Mutating a Nanobody Against Bacterial Diadenylate Cyclase

A glycine in a surface loop of diadenylate cyclase, the enzyme that makes cyclic di-AMP, offered a binder little but bare backbone. Nearby lay a hydrophobic patch of valine and isoleucine and several charged side chains. A 118-residue nanobody was varied against this site. All structures and changes in binding were predicted by computer, and none was measured in a laboratory.

Target sequence: MIQEPLMLFSRNCQLTQALLSRVTQLRDTLDEIARSLKEKHLSCCVFPQLQGVEEVASAIHQLGASRIGALIAVEREISLEDYAKSGTLLNAELSASLLLSLFYPGNPLHDGAVIIRRDRILAAACILPLSADHVTFRMKGLGTRHRAAVGLSQVSDAIVFIVSEQTGSISLALGGQLFYEPLLEQRIEFTKLTANNNGSNS

Starting nanobody: QVQLQESGGGLVQAGGSLRLSCAGSGRTDLINLMAWFRQAPGKEREFVSSIEAIGGTTVYRDSVKGRFTIARDNAANAVYLQMNSLKPEDTAVYYCAARLPGVANFYWGQGTQVTVSS

Predicted complex (target, then binder):
Amino acid sequence: MIQEPLMLFSRNCQLTQALLSRVTQLRDTLDEIARSLKEKHLSCCVFPQLQGVEEVASAIHQLGASRIGALIAVEREISLEDYAKSGTLLNAELSASLLLSLFYPGNPLHDGAVIIRRDRILAAACILPLSADHVTFRMKGLGTRHRAAVGLSQVSDAIVFIVSEQTGSISLALGGQLFYEPLLEQRIEFTKLTANNNGSNS
Amino acid sequence: QVQLQESGGGLVQAGGSLRLSCAGSGRTDLINLMAWFRQAPGKEREFVSSIEAIGGTTVYRDSVKGRFTIARDNAANAVYLQMNSLKPEDTAVYYCAARLPGVANFYWGQGTQVTVSS
Repeated sequence: MIQEPLMLFSRNCQLTQALLSRVTQLRDTLDEIARSLKEKHLSCCVFPQLQGVEEVASAIHQLGASRIGALIAVEREISLEDYAKSGTLLNAELSASLLLSLFYPGNPLHDGAVIIRRDRILAAACILPLSADHVTFRMKGLGTRHRAAVGLSQVSDAIVFIVSEQTGSISLALGGQLFYEPLLEQRIEFTKLTANNNGSNS
Repeated sequence: QVQLQESGGGLVQAGGSLRLSCAGSGRTDLINLMAWFRQAPGKEREFVSSIEAIGGTTVYRDSVKGRFTIARDNAANAVYLQMNSLKPEDTAVYYCAARLPGVANFYWGQGTQVTVSS
């Protein structure tokens, strides 16, 4: 009695498993395509002249997919040397693989910020200034990483990327403001990042 | 739009002092960060000092800490750089810069020459 229902259930379970496998495979493929498009959009369209942006974009999307928290500050015109001194100096070639390794939770360097200068990882485990408005961040469900990213962007022109370990969501701090989903935010004019370096408008 | 004009540069002996001024015009009420940069001949432009508009937080390049002081006059929408104990290595064109909220690029002044003779 139980054997015939088990054989029928087993046959139906195999079909259901095959369909679930195909649906899961399709979803995973669509997620990979979406991630690849977001990485390309960030590097080609949002920050086309930011050195090292391809490696950063690849890293933050992979860290997000794995729900590994990250805080990555990209130095621009204002030196981040003082913050880099608070961490461990590396002066290593920038790569997505190294960024993934530095934020891996078993790594003693994973707590704190990575500071990037040009095409180098200058330092890891760096302490960044916190925004004074911690009440607003708590009400929005945002943690210390977001507060540190905004804090640095308030006192510098750094572009600071944040990955949430809770959601895997990617955020950007720039110009003293926090941006969610920077690839879809139409009010951000990132294509002008280097257009006015001389500051003259004649 | 923001336009910036520096003044106060000149020739000074080592150990001397200068005070640079930067006056802003246009949408200066929105500025949330002001900074000084400098560029010596044949070198890249480098950060000198900055001041946050609201919190007043200041940042200095290590080589100028204790010698330079940045200050902002909110009523005049101006920023100043008091440069004391000047050294020949401080010789550069000094640029004023301003940043608006959520904007990546600085608005730049035209620069003022500072020359420190030994």

Residues are numbered sequentially along each chain, not by an antibody scheme. In the starting model, the nanobody's Asn32 and Gly102 hydrogen-bonded to the backbone of that glycine, target Gly175, while its Leu33, Phe47 and Thr57 covered the patch around target Ile78 and Val155. Each round mutated the parent, meaning the best nanobody so far.

1. The first round combined I54V/T57F in CDR2. Ile54 had no lasting contact with the target, and Thr57 rested against target Val155. Predicted binding was stronger, and the variant became the parent. Val54 also stayed clear, while Phe57 kept the Val155 contact. A phenyl ring probably covered the valine better than a small polar threonine, although neither mutation was tested alone.

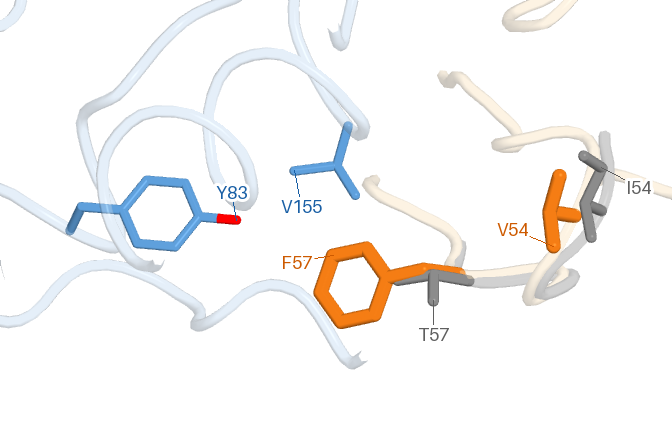
T57F and I54V with target Tyr83 and Val155, showing old side chains in gray, new ones in orange and target residues in blue. Only one of the repeated predictions is pictured each time, with dashes for its possible hydrogen bonds; the description keeps to bonds found in a majority of the models.

2. F57T/R99Q restored the threonine and replaced an arginine in CDR3. Phe57 had touched target Val155, while Arg99 had hydrogen-bonded to the backbone of target Ser153, Gln154 and Ser156 and lain against Gly175. Predicted affinity fell sharply, and the parent was kept. No reliable binding arrangement emerged. Since the starting nanobody had docked with Thr57, suspicion fell on Gln99, which lacked arginine's reach and its array of hydrogen-bond donors.

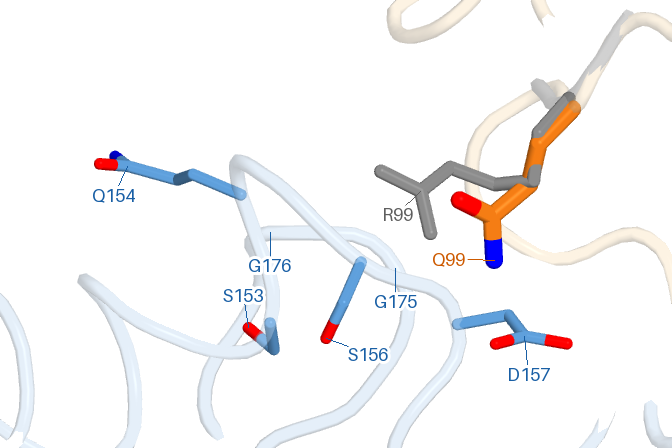
R99Q, overlaid on the earlier design's pose, with target Ser153, Gln154, Ser156 and Gly175.

3. E52A shortened a CDR2 glutamate that only grazed target Gln154. The mutation was predicted to stabilize the complex and was carried forward. Ala52 settled against target Val155, and Val54 now reached Gln154, though a few contacts elsewhere lapsed, including the salt bridge from Glu44 to target Arg118. A methyl group probably suited the hydrophobic patch better than a carboxylate, which is costly to shield from water.

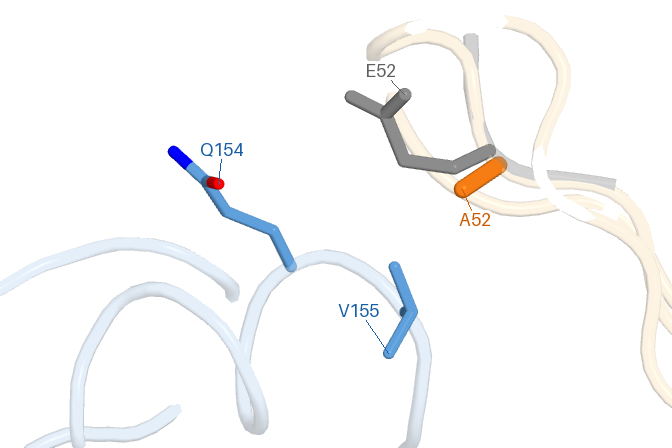
E52A beside target Gln154 and Val155.

4. N105F replaced a CDR3 asparagine that hydrogen-bonded to target Arg76 and the backbone of Lys192 and touched Leu193. Predicted binding was essentially unchanged, so the parent stayed. Phe105 found no steady partner. The asparagine's bonds apparently added little, perhaps because water could satisfy the same groups.

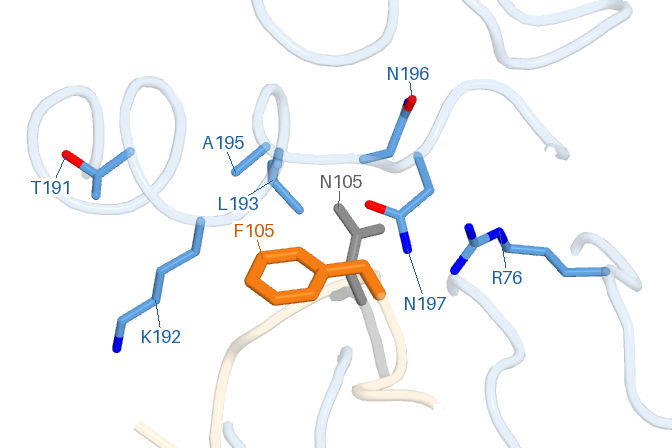
N105F near target Arg76, Lys192 and Leu193.

5. Next came F57Y/L100P/F106W. Phe57 had lain against target Val155, Leu100 had brushed Gly175, and Phe106 had rested on Asp157. Predicted affinity held level, and none of the three was adopted. Tyr57 and Pro100 kept the old contacts, while Trp106 touched target Ile78 and Asp157 and hydrogen-bonded to the latter. Val59 gained contact with Ile78, but the salt bridge from Lys65 to target Asp82 disappeared. Either the changes were all mild or they offset one another.

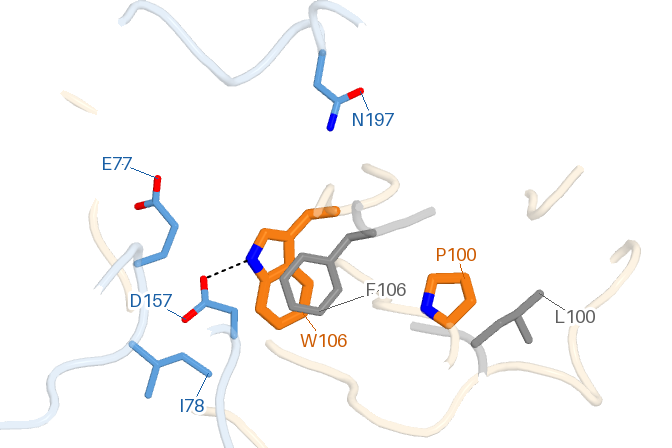
F106W and L100P with target Glu77, Ile78 and Asp157.

6. A104P altered a CDR3 alanine that touched target Phe190 and bonded through its backbone to Arg76. The mutation was predicted neither to boost nor to diminish binding, and the parent remained. Pro104 preserved the hydrogen bond and leaned on target Leu174 instead of Phe190. The loop seemed to accommodate the ring, trading one hydrophobic neighbor for another.

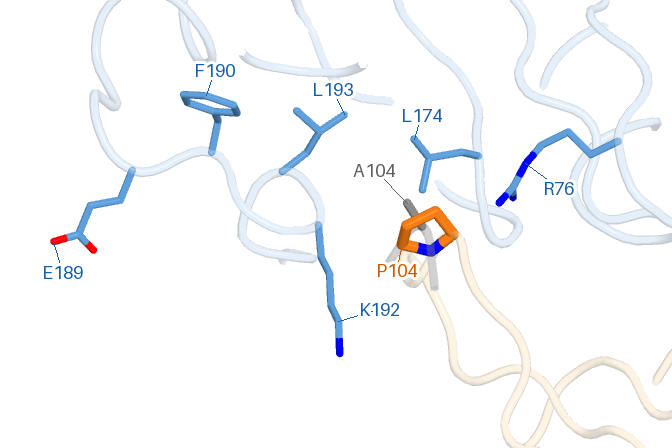
A104P among target Arg76, Leu174 and Phe190.

7. S50D/P101Y changed a CDR2 serine at the fringe of target Ile78 and Val155 and a CDR3 proline that lay against target Gln177. The pair was predicted to destabilize the complex severely and was discarded. The nanobody no longer had a dependable placement. Aspartate may have put a charge too near the hydrophobic patch, or tyrosine may have reshaped CDR3; the effects could not be separated.

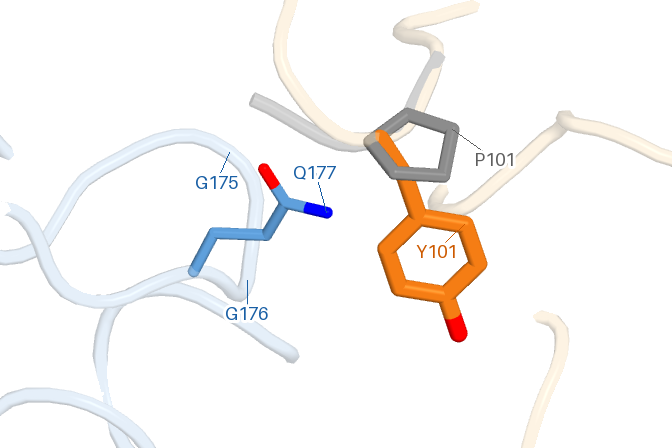
P101Y, superimposed on the earlier design's pose, beside target Gly175, Gly176 and Gln177.

8. S50N/G102P revisited Ser50, by the hydrophobic patch, and replaced Gly102, whose backbone bonded to that of target Gly175. Predicted binding was much weaker, leaving the parent in place. No convincing complex formed in the model. Proline has no amide hydrogen and restricts the backbone, so it could have broken the pairing with Gly175. However, both substitutions at Ser50 had now accompanied large losses, and crowding there was also possible.

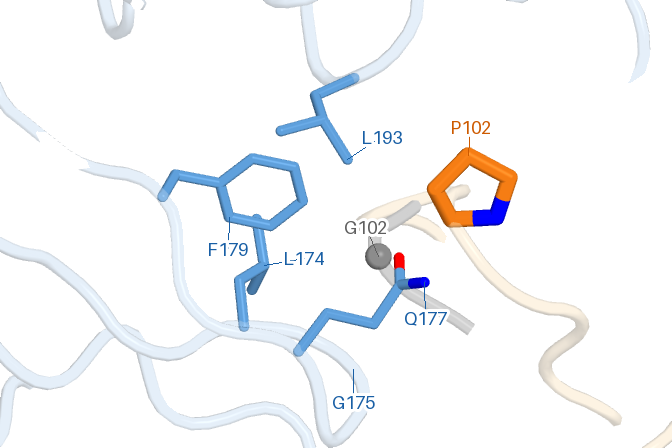
G102P with target Leu174, Gly175 and Gln177.

9. R99N/G102S/F106V altered three CDR3 residues. Arg99 had bonded to the backbone of target Ser153 and Ser156, Gly102 to that of Gly175, and Phe106 had covered Asp157. Predicted affinity dropped steeply, and the variant was set aside. Its position on the target was uncertain. Asparagine was probably too short to replace arginine, but either of the other mutations could have contributed.

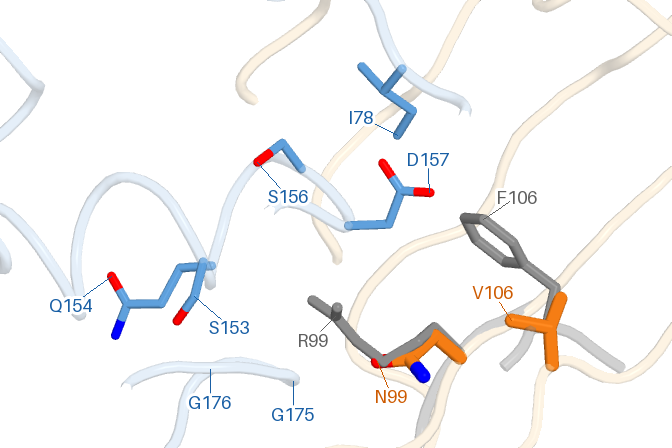
R99N and F106V, placed on the earlier design's pose, with target Ile78, Ser153, Ser156 and Asp157.

10. R99V/F106M again replaced the arginine at the target's Ser153 and Ser156 and the ring on its Asp157, this time leaving Gly102 alone. The combination was predicted to diminish binding greatly, so the parent stood. Once more the docking was unresolved. Valine's side chain cannot donate hydrogen bonds, and the loss of Arg99 was the common thread with rounds 2 and 9, though it was never isolated.

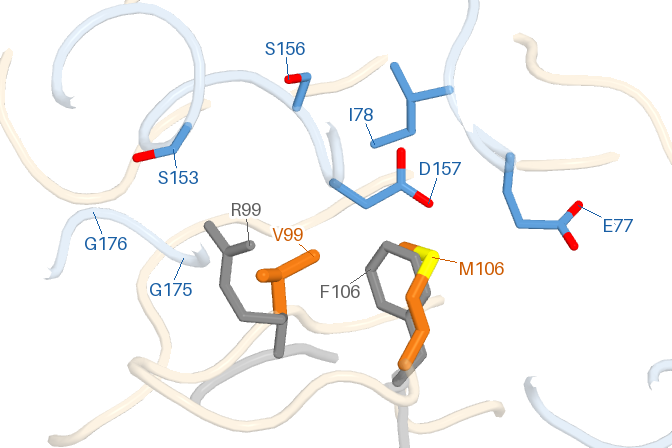
R99V and F106M with target Ile78, Ser153, Ser156 and Asp157.

11. N32L/V54R replaced the CDR1 asparagine bonded to the backbone of target Gly175 and the valine touching target Gln154. Far weaker binding was predicted, and neither mutation was kept. Leu32 lay against Gln154 and Gly175 without the hydrogen bond, and Arg54 merely skimmed target Ala132. Arg99 lost its hold on Ser153 and Gly175 and came near the like-charged target Arg76. Removing the asparagine may have unsettled this network, although Arg54 could have shared responsibility.

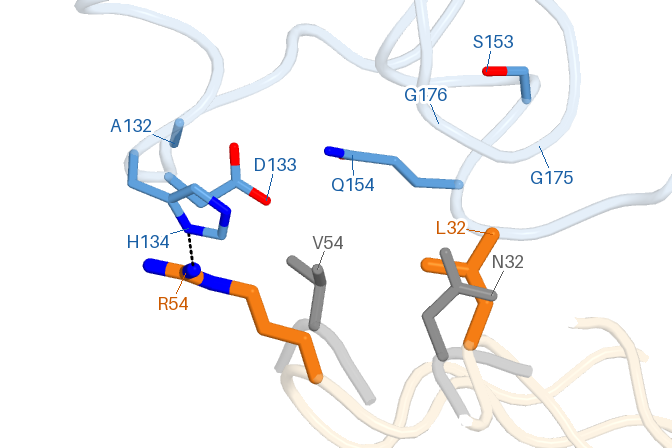
N32L and V54R with target Ala132, Ser153, Gln154 and Gly175.

12. N32R changed only the asparagine bonded to target Gly175. Predicted affinity plunged, and the parent was retained. The model gave no trustworthy orientation for this variant. Arginine can donate hydrogen bonds, so polarity alone was evidently insufficient. Together with the leucine variant, this suggested that the position needed a short amide fitted to the target backbone.

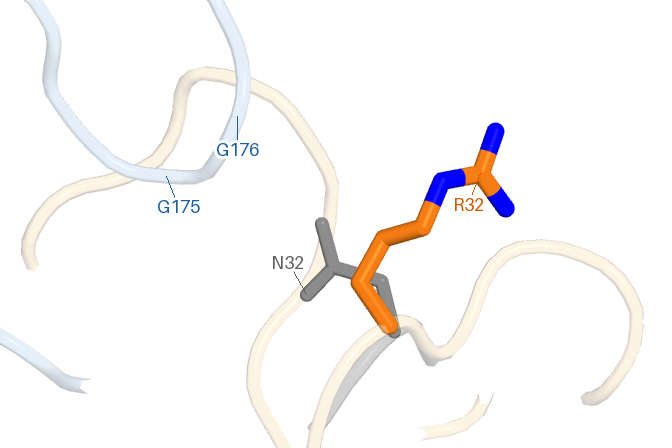
N32R beside target Gly175 and Gly176.

13. In L33T/L100M/N105Y, the residues replaced were Leu33, a CDR1 side chain against target Val155 and Ser156; Leu100, at the edge of Gly175; and Asn105, bonded to Arg76 and Lys192. The trio was predicted to destabilize the complex markedly and was dropped. No credible pose was found. Positions 100 and 105 had tolerated other substitutions, making the smaller, more polar Thr33 the likeliest cause.

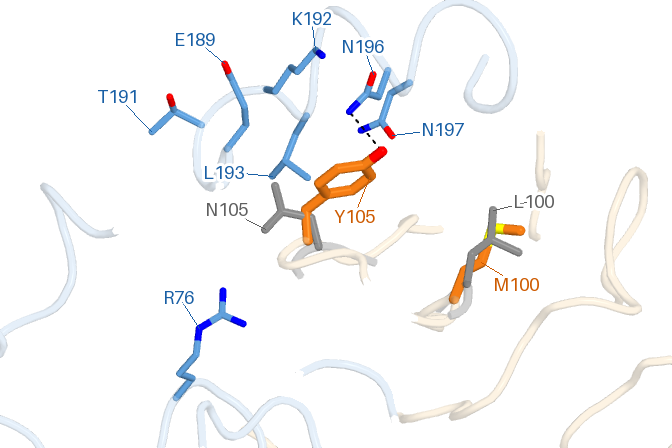
N105Y and L100M with target Arg76, Lys192 and Leu193.

14. L33S/F57Y/V103I replaced Leu33 and Phe57, both against target Val155, and CDR3's Val103, which lightly touched target Leu174, Gly175 and Glu189. Predicted binding weakened drastically, and the parent carried on. The complex again could not be modelled with confidence. Tyr57 had been tolerated in round 5 and Ile103 was a conservative change, so Ser33 probably left the hydrophobic patch poorly covered.

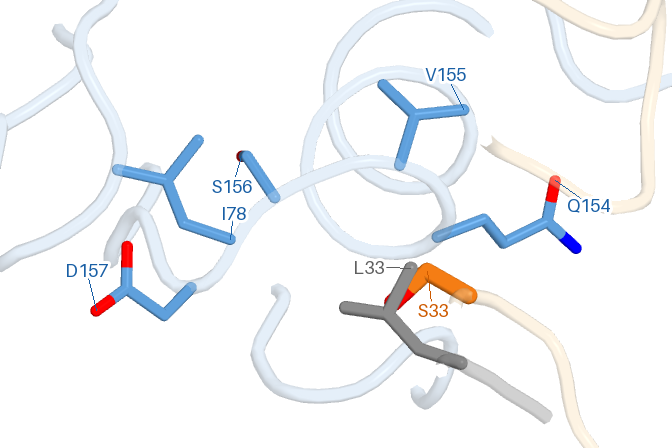
L33S with target Ile78, Val155 and Ser156.

15. V103A trimmed the valine that skirted target Leu174, Gly175 and Glu189. Predicted affinity scarcely moved, and the mutation was not taken up. Ala103 remained loosely beside Leu174 and Gly175, and framework Arg45 gained a hydrogen bond to target Asn198. The valine's extra carbons seemed to contribute little.

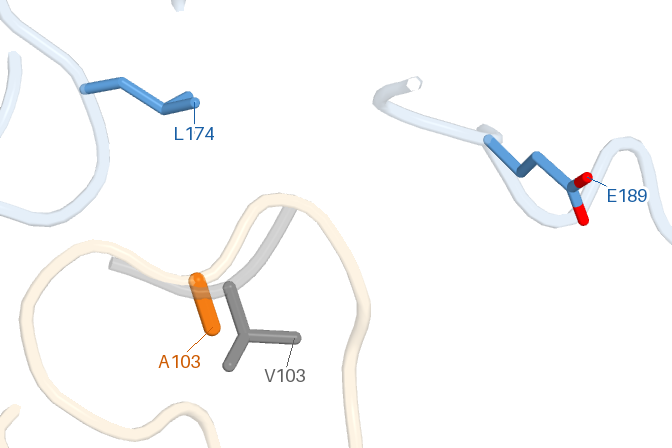
V103A near target Leu174 and Glu189.

16. G102H added a side chain to the glycine whose backbone paired with target Gly175. This was predicted to diminish binding, and the parent kept its glycine. His102 lay against target Gln177 and Phe179, its backbone bonded to Glu189 instead of Gly175, and Pro101 lost contact with Gln177. The new contacts apparently did not repay the disturbed pairing. Proline and serine had also accompanied losses here, consistent with a loop that needed glycine's small size or flexibility.

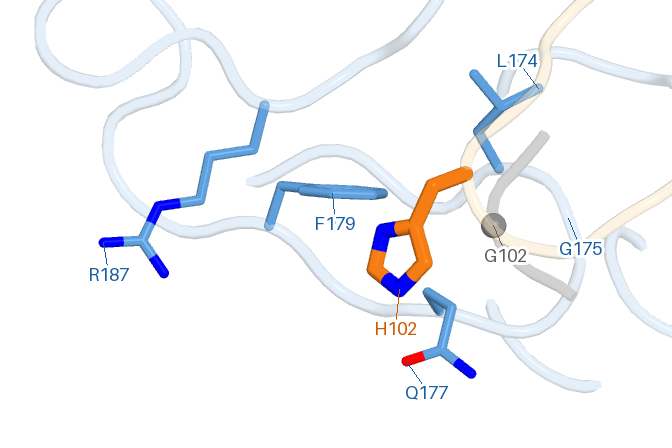
G102H with target Gly175, Gln177 and Phe179.

17. V59I/A104P/N105F joined a CDR2 mutation to those of rounds 4 and 6. Val59 had only approached target Ile78 and Val155, Ala104 had contacted Arg76 and Phe190, and Asn105 had bonded to Arg76 and Lys192. Predicted affinity rose, and the variant became the parent. Ile59 pressed against both Ile78 and Val155, and Leu33 also reached Ile78. Pro104 kept the Arg76 bond and touched both Leu174 and Phe190, while Phe105 only grazed Lys192. Because the CDR3 mutations had been neutral singly, fuller packing by Ile59 was a plausible explanation, but cooperation among the three could not be excluded.

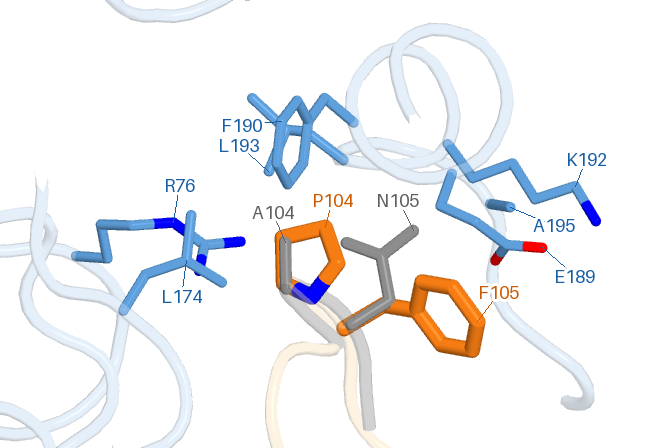
A104P and N105F with target Arg76, Leu174, Phe190 and Lys192.

The best design overall was that of round 17, carrying E52A/I54V/T57F/V59I/A104P/N105F. Its interface was modelled with confidence, and its predicted binding was far stronger than the starting nanobody's.

Final nanobody: QVQLQESGGGLVQAGGSLRLSCAGSGRTDLINLMAWFRQAPGKEREFVSSIAAVGGFTIYRDSVKGRFTIARDNAANAVYLQMNSLKPEDTAVYYCAARLPGVPFFYWGQGTQVTVSS

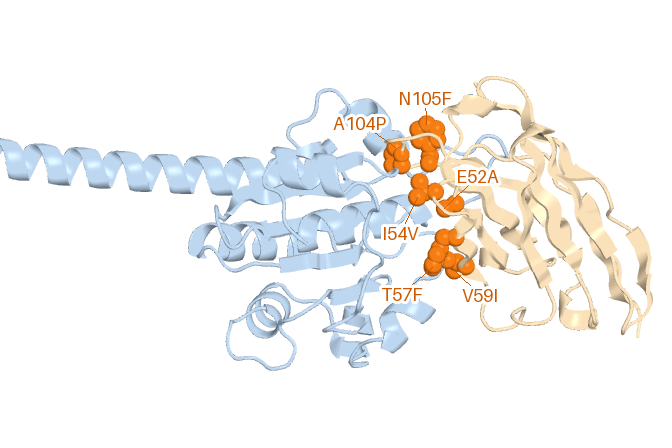
The final complex, with the target pale blue, the nanobody pale orange and side chains that differ from the start as orange spheres.

For this target, the predictions favored a close fit to exposed backbone beside a well-covered hydrophobic patch. The backbone contacts came from the nanobody's short amide Asn32 and flexible Gly102 at target Gly175, and from the long donor Arg99 at target Ser153 and Ser156. Around target Ile78 and Val155, the favored set was nonpolar: leucine at nanobody position 33, alanine at 52, an aromatic ring at 57 and isoleucine at 59, alongside framework Phe47. An aromatic residue at 106 covered target Asp157, and alanine or proline at 104 preserved the backbone bond to target Arg76. Nanobody positions 100, 103 and 105 appeared more permissive.

The predictions argued most directly against arginine at 32, histidine at 102 and glutamate at 52. With less certainty, since the mutations came in groups, they also disfavored replacing Arg99, putting a small polar residue at 33, or enlarging Ser50.